Antibody side chains at the surface of a MIP18 family-like protein

The target, a MIP18 family-like domain-containing protein from the TACK group: MSELEKKVRSEVEKLIDPETGLTFGQMKLITEVEEQEPGVVKIDFVPTSPFCPIAFKFAMDIKKAATNVKGIKRAMVYCHGHTMEEAINKMVNK

The starting antibody Fv: VH: QVQLVQSGAEVKKPGASVKVSCKAFGYTFTDYLIHWVRQAPGQGLEWVGWIFPDDDITRYAQKFQGRVTMTRDTSISTAYMELSRLRSDDTAVYYCARYNFYLGGAFDSWGQGTMVTVSS VL: DIQMTQSPSSVSASVGDRVTIACQASQYVGSFVNWYQQRPGKAPQLLIYAASNLYSGVPSRFSGSGSGTDFTLTINSLQPEDFATYYCQQIHNEPLTFGGGTKLEIK

The site spanned helical residues from Pro53 to Met60 and from Glu86 to Met91, with loop residues including Glu19, Phe51, Cys52, Thr83, Met84 and Lys94. Antibody residues are marked HC (heavy chain) or LC (light chain) and numbered sequentially along each chain; unmarked residues belong to the target. All structures and outcomes were computer predictions, with nothing measured. Each design was made from the incumbent, the best so far, and compared with it.

1. HC T30D + LC F32Y ranked far lower than the starting antibody. HC Thr30 had hydrogen-bonded to Lys90, and LC Phe32 had rested against Glu19, Pro53 and Ile54. The variant could not be placed reliably on the target, so its contacts could not show whether the added charge or the added hydroxyl was responsible.

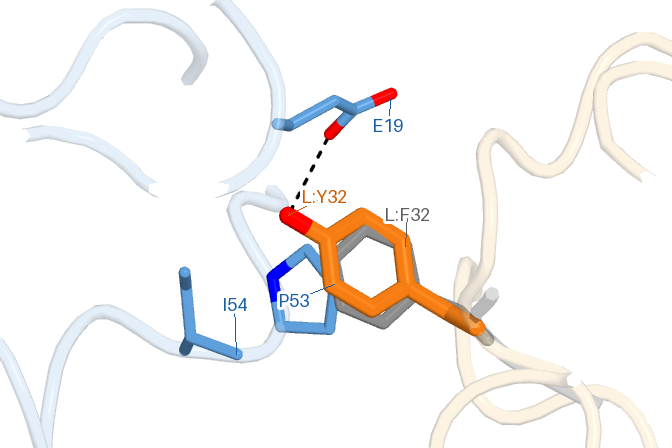
LC F32Y beside Glu19, Pro53 and Ile54, with the old side chain gray, the new one orange and target residues blue. Each close-up shows one of several predicted models, with close polar atoms joined by dashes; the text goes by what most predictions agree on, which may be fewer bonds.

2. HC D55S + HC Y102W was predicted to bind more tightly and became the incumbent. HC Asp55 had sat close to the similarly charged Glu86, which serine only grazed. HC Trp102 kept tyrosine's contacts with Phe56 and Met91 and also reached Met60. Relief of repulsion, broader hydrophobic packing or both may have helped.

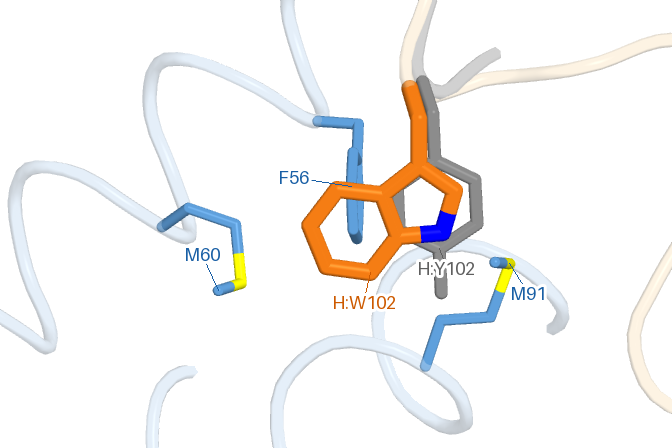
HC Y102W with Phe56, Met60 and Met91.

3. With HC Y32M + LC H92I, the modelled interface deteriorated. HC Tyr32 had made no consistent target contact, and methionine only brushed Met91. LC Ile92 skimmed Phe51 and Pro53, just as histidine had. These marginal contacts did not explain the decline.

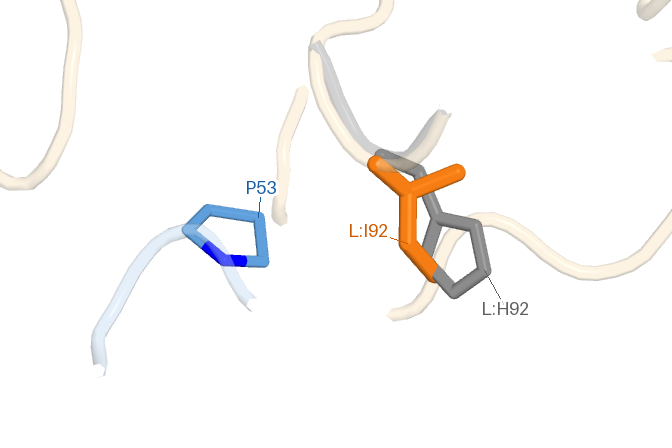
LC H92I next to Pro53.

4. HC R59L + HC W102M was predicted to be harmful. HC Leu59 lay against Thr83 as arginine had, while HC Met102 retained Phe56 and Met91 but lost Met60. A flexible thioether may have covered this patch less well than an aromatic ring, or HC position 59 may have needed a polar side chain.

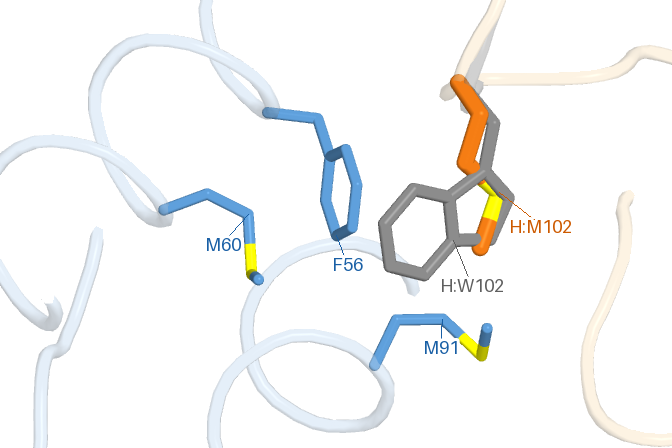
HC W102M with Phe56, Met60 and Met91.

5. HC I57K + HC G104L ranked higher, and both swaps were carried forward. HC Ile57 had leaned on Glu86, whereas lysine donated a hydrogen bond to the Thr83 backbone. In CDR-H3, HC Gly104 had scarcely reached Pro53, and leucine now packed against the target's Lys57. Either the polar bond or the added packing could have supplied the gain.

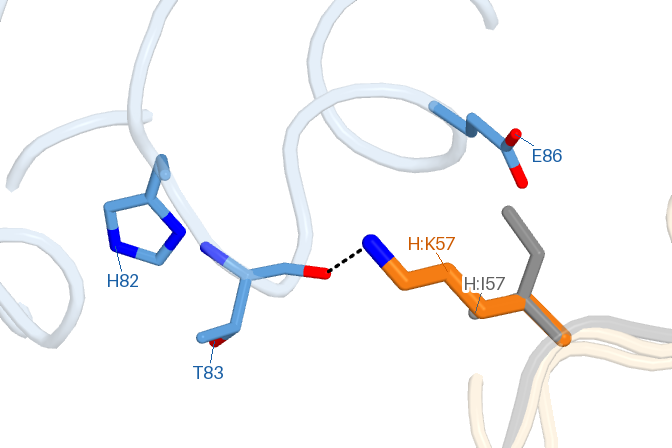
HC I57K near His82, Thr83 and Glu86.

6. HC F52H + LC Y28A was predicted to bind far more weakly. In the incumbent, HC Phe52 lay across Glu86, Ala87 and Lys90, and LC Tyr28 hydrogen-bonded to Glu19. A smaller, more polar ring may have suited that helix face poorly, but no dependable model of the complex emerged to confirm this.

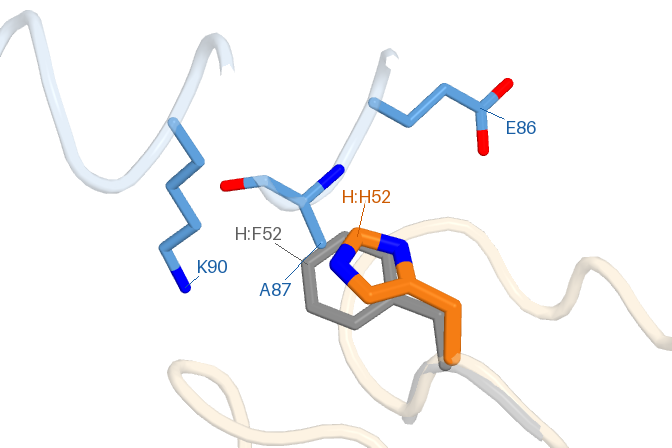
HC F52H laid onto the earlier design's pose, with Glu86, Ala87 and Lys90.

7. HC D31E + HC R59L ranked lower. HC Asp31 had formed salt bridges with Lys90 and Lys94; the longer glutamate kept only the latter, and HC Thr30 lost its hydrogen bonds to Lys90. HC Leu59 still met Thr83. That leucine had also appeared in design 4, which cast suspicion on it, although neither design isolated it.

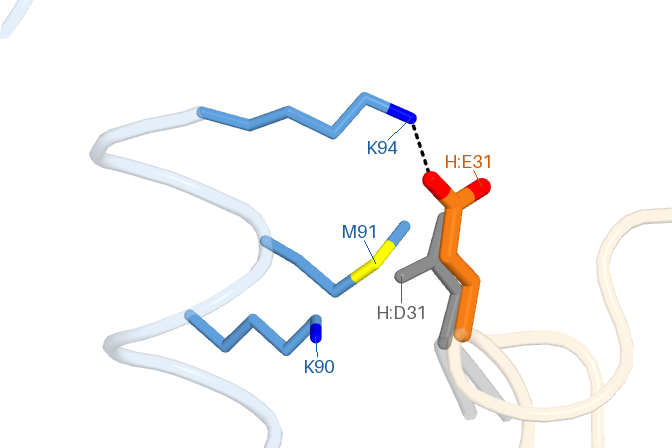
HC D31E with Lys90, Met91 and Lys94.

8. HC D54Y + HC F101Y left the ranking about level, and the incumbent stayed. HC Tyr54 touched Lys90 without aspartate's salt bridge, and the HC Thr30 hydrogen bonds disappeared again. HC Tyr101 kept Phe56 and Ala87 but exchanged Met84 and Ile88 for Met91. The polar bonds to Lys90 thus seemed dispensable, unless the new packing compensated.

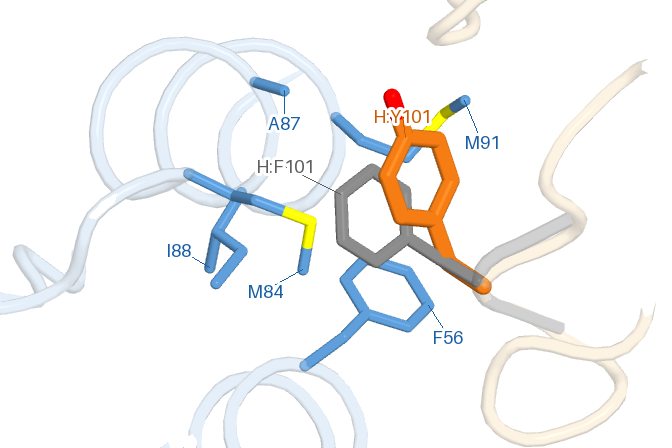
HC F101Y among Phe56, Met84, Ala87, Ile88 and Met91.

9. HC S55Y + HC F101L was predicted to be harmless but was not adopted. HC Tyr55 replaced serine's hydrogen bond to Glu86 with packing, while HC Lys57 gained a salt bridge to that glutamate. HC Leu101 held Phe56, Ala87 and Ile88 but lost Met84, suggesting that an aliphatic side chain could do much of the ring's work.

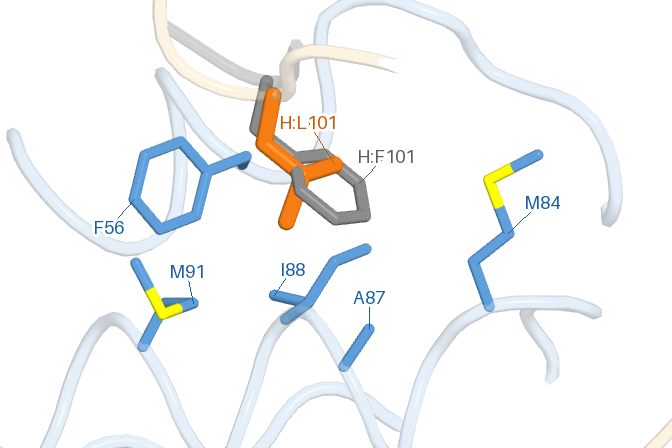
HC F101L among Phe56, Met84, Ala87, Ile88 and Met91.

10. After HC W50L + LC I91M, the modelled interface deteriorated sharply. HC Trp50 had covered Thr83 and Met84, but leucine reached only Met84. LC Met91 merely grazed Pro53, where isoleucine had packed. Losing the broad indole over the target loop was a plausible cause, though the light-chain swap may have contributed.

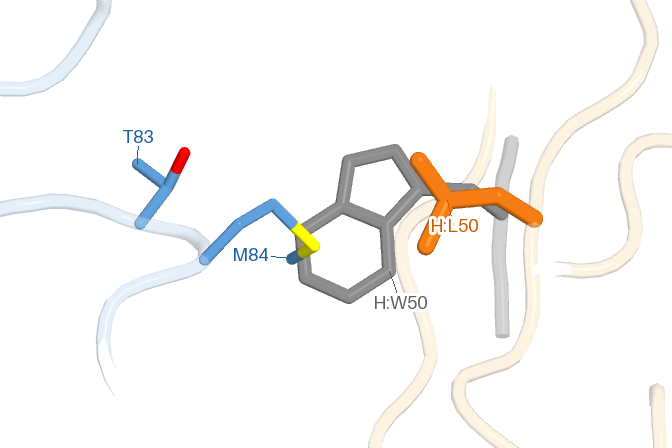
HC W50L beside Thr83 and Met84.

11. With HC F101L + LC I91V, the modelled interface improved, giving a new incumbent. HC Leu101 preserved the contacts with Phe56, Met84, Ala87 and Ile88. LC Val91 traded packing against Pro53 for light touches on Phe51, Cys52 and Pro53. Nearby, LC His92 gained a backbone-to-backbone hydrogen bond with Cys52, LC Phe32 also reached Cys52, and LC Tyr28 settled against Glu19. The smaller valine may have let the light chain seat more closely, although it was never tested alone.

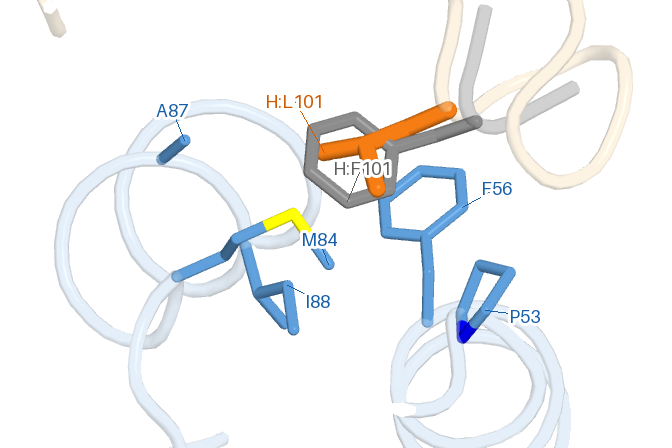
HC F101L with Pro53, Phe56, Met84, Ala87 and Ile88.

12. HC D31Y + HC S55N ranked alongside the incumbent, which was retained. HC Tyr31 lay against Lys90, Met91 and Lys94 without aspartate's salt bridges, and HC Asn55 lacked serine's hydrogen bond to Glu86. Lys90 also lost its bonds to HC Thr30 but gained contact with HC Phe52. Aromatic packing along the lysines' carbon chains may have offset the polar losses.

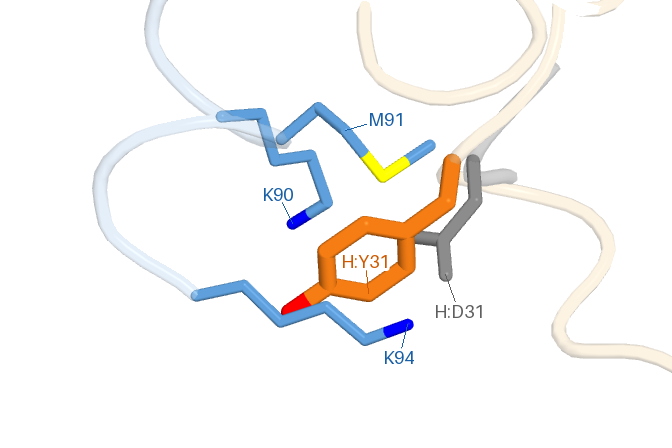
HC D31Y with Lys90, Met91 and Lys94.

13. HC L33P + HC W102Y made little difference to predicted binding and was set aside. Proline shifted the contact of HC position 33 from Met84 to Ala87. HC Tyr102 gave up Met60 while keeping Phe56 and Met91, which suggested that an aromatic ring mattered more here than tryptophan's extra reach.

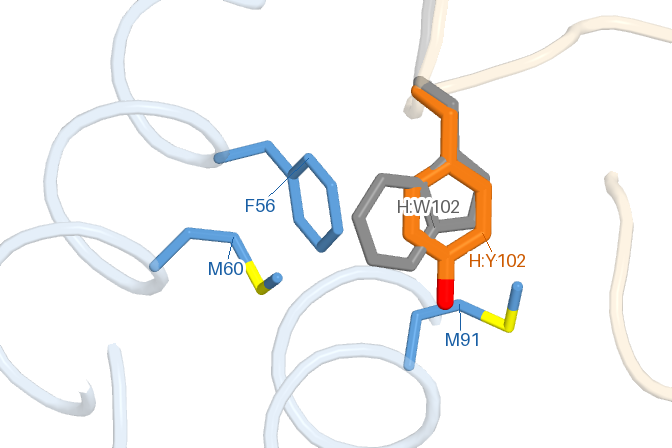
HC W102Y beside Phe56, Met60 and Met91.

14. HC L33P + LC H92F was predicted to be harmless, without displacing the incumbent. HC Pro33 again met Ala87 in place of Met84. LC Phe92 kept both the packing and the backbone hydrogen bond with Cys52, and LC Asn93 gained contact with Phe51. A bond between backbones can survive a change of side chain, as this one did.

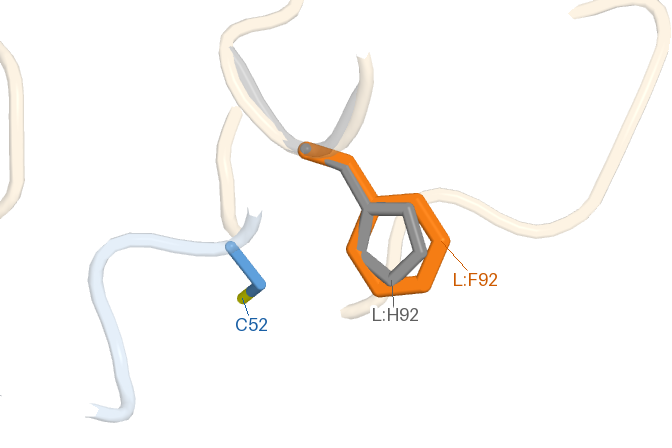
LC H92F next to Cys52.

15. For HC W102Y + LC H92N, the ranking hardly moved, and neither swap was kept. HC Tyr102 again lacked Met60. LC Asn92 lost the Cys52 hydrogen bond and only brushed Ser49, Phe51 and Cys52. That bond alone was therefore unlikely to account for the gain in design 11.

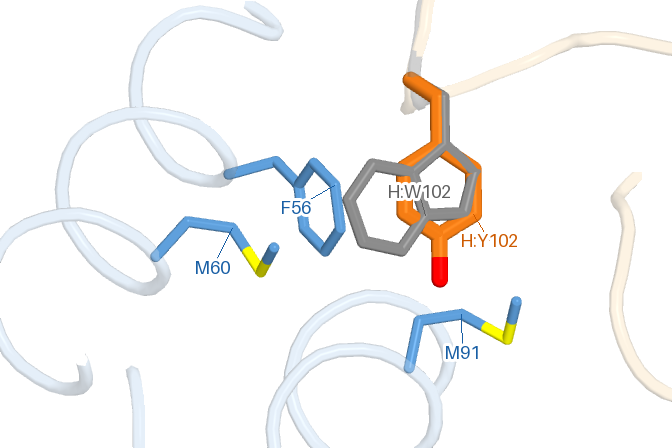
HC W102Y with Phe56, Met60 and Met91.

16. HC D54S + LC Y28V was expected to bind about as well as the incumbent, which remained. HC Ser54 gave up the salt bridge and scarcely reached Lys90, while LC Val28 lost Glu19. LC Asn93 picked up Phe51. This tolerance at LC position 28 pointed toward HC F52H as the likelier problem in design 6, though the substitute and the background differed.

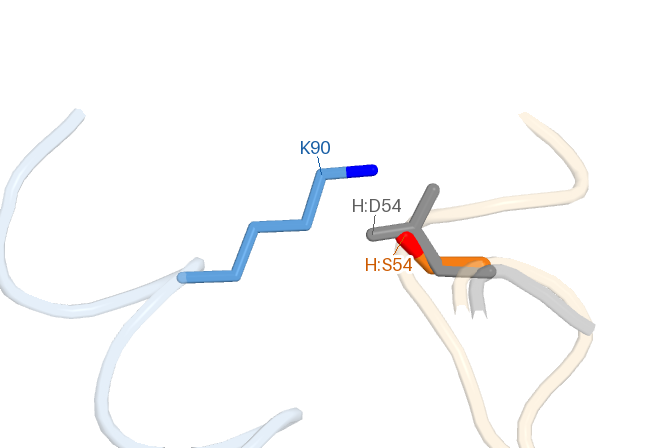
HC D54S beside Lys90.

17. HC Y32I + HC G105M ranked lower. HC Ile32 lost the Met91 contact that tyrosine made in this incumbent. HC Met105 pressed against Pro53 and Met84, where glycine had only skimmed Pro53. Elsewhere, HC Trp102 lost Met91, LC Tyr28 lost Glu19, and LC Phe32 exchanged Cys52 for Glu19. The added bulk may have displaced neighbouring loops, or the thinner coverage of Met91 may have been costly.

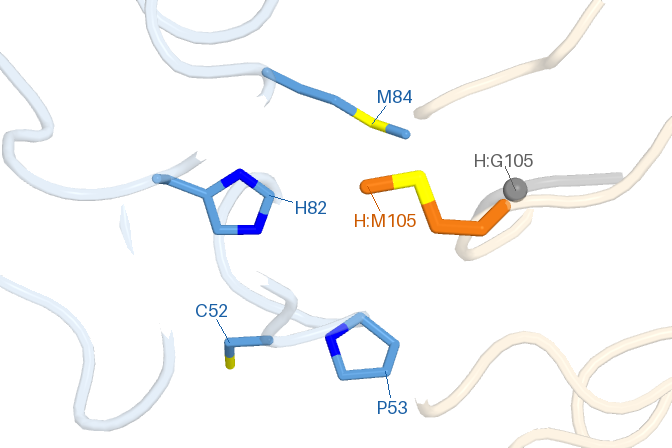
HC G105M among Cys52, Pro53, His82 and Met84.

18. HC R59Q + LC S31R left predicted binding essentially unchanged, so the incumbent stood. HC Gln59 rested on Thr83 like arginine, and neither residue at LC position 31 engaged the target consistently. Alongside the leucine designs, this hinted that HC position 59 favored polarity without requiring a charge.

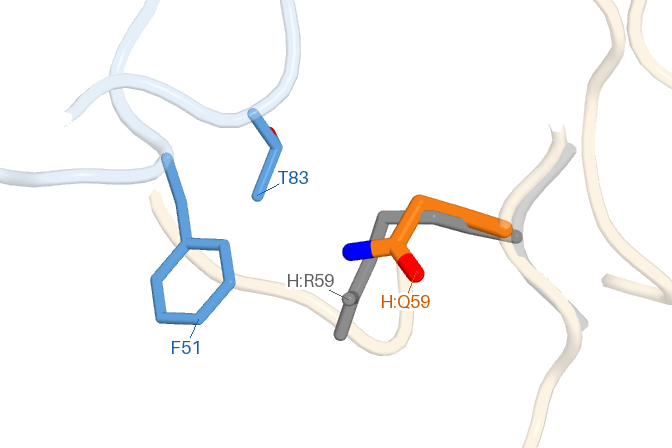
HC R59Q with Phe51 and Thr83.

The best overall was design 11, which ranked far higher than the start and had a confidently modelled interface. It carried HC D55S + HC I57K + HC F101L + HC Y102W + HC G104L + LC I91V.

Its sequence: VH: QVQLVQSGAEVKKPGASVKVSCKAFGYTFTDYLIHWVRQAPGQGLEWVGWIFPDSDKTRYAQKFQGRVTMTRDTSISTAYMELSRLRSDDTAVYYCARYNLWLLGAFDSWGQGTMVTVSS VL: DIQMTQSPSSVSASVGDRVTIACQASQYVGSFVNWYQQRPGKAPQLLIYAASNLYSGVPSRFSGSGSGTDFTLTINSLQPEDFATYYCQQVHNEPLTFGGGTKLEIK

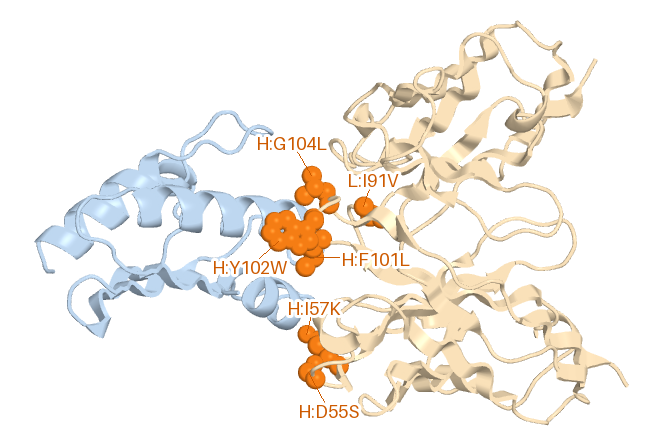
The whole final complex, with the target pale blue, the antibody pale orange and side chains that differ from the start as orange spheres.

The predictions favored a binder that covered the hydrophobic surface around Phe56, Met84, Ala87, Ile88 and Met91. Leucine or an aromatic residue served at HC 101, and tryptophan or tyrosine at HC 102. They also favored keeping HC Trp50 over Thr83 and Met84, HC Phe52 against Glu86 and Ala87, and LC Phe32 by Pro53 and Ile54, although swaps were always tested in pairs.

Around that core, the preferred pattern was an uncharged residue at HC 55, lysine at HC 57, a long polar side chain at HC 59, leucine at HC 104 and a compact valine at LC 91. The salt bridges to Lys90 and Lys94 appeared replaceable. The predictions argued against a negative charge beside Glu86, leucine at HC 59, methionine at HC 102, added bulk at HC 105, and smaller or more polar substitutes for HC Trp50, HC Phe52 and LC Phe32.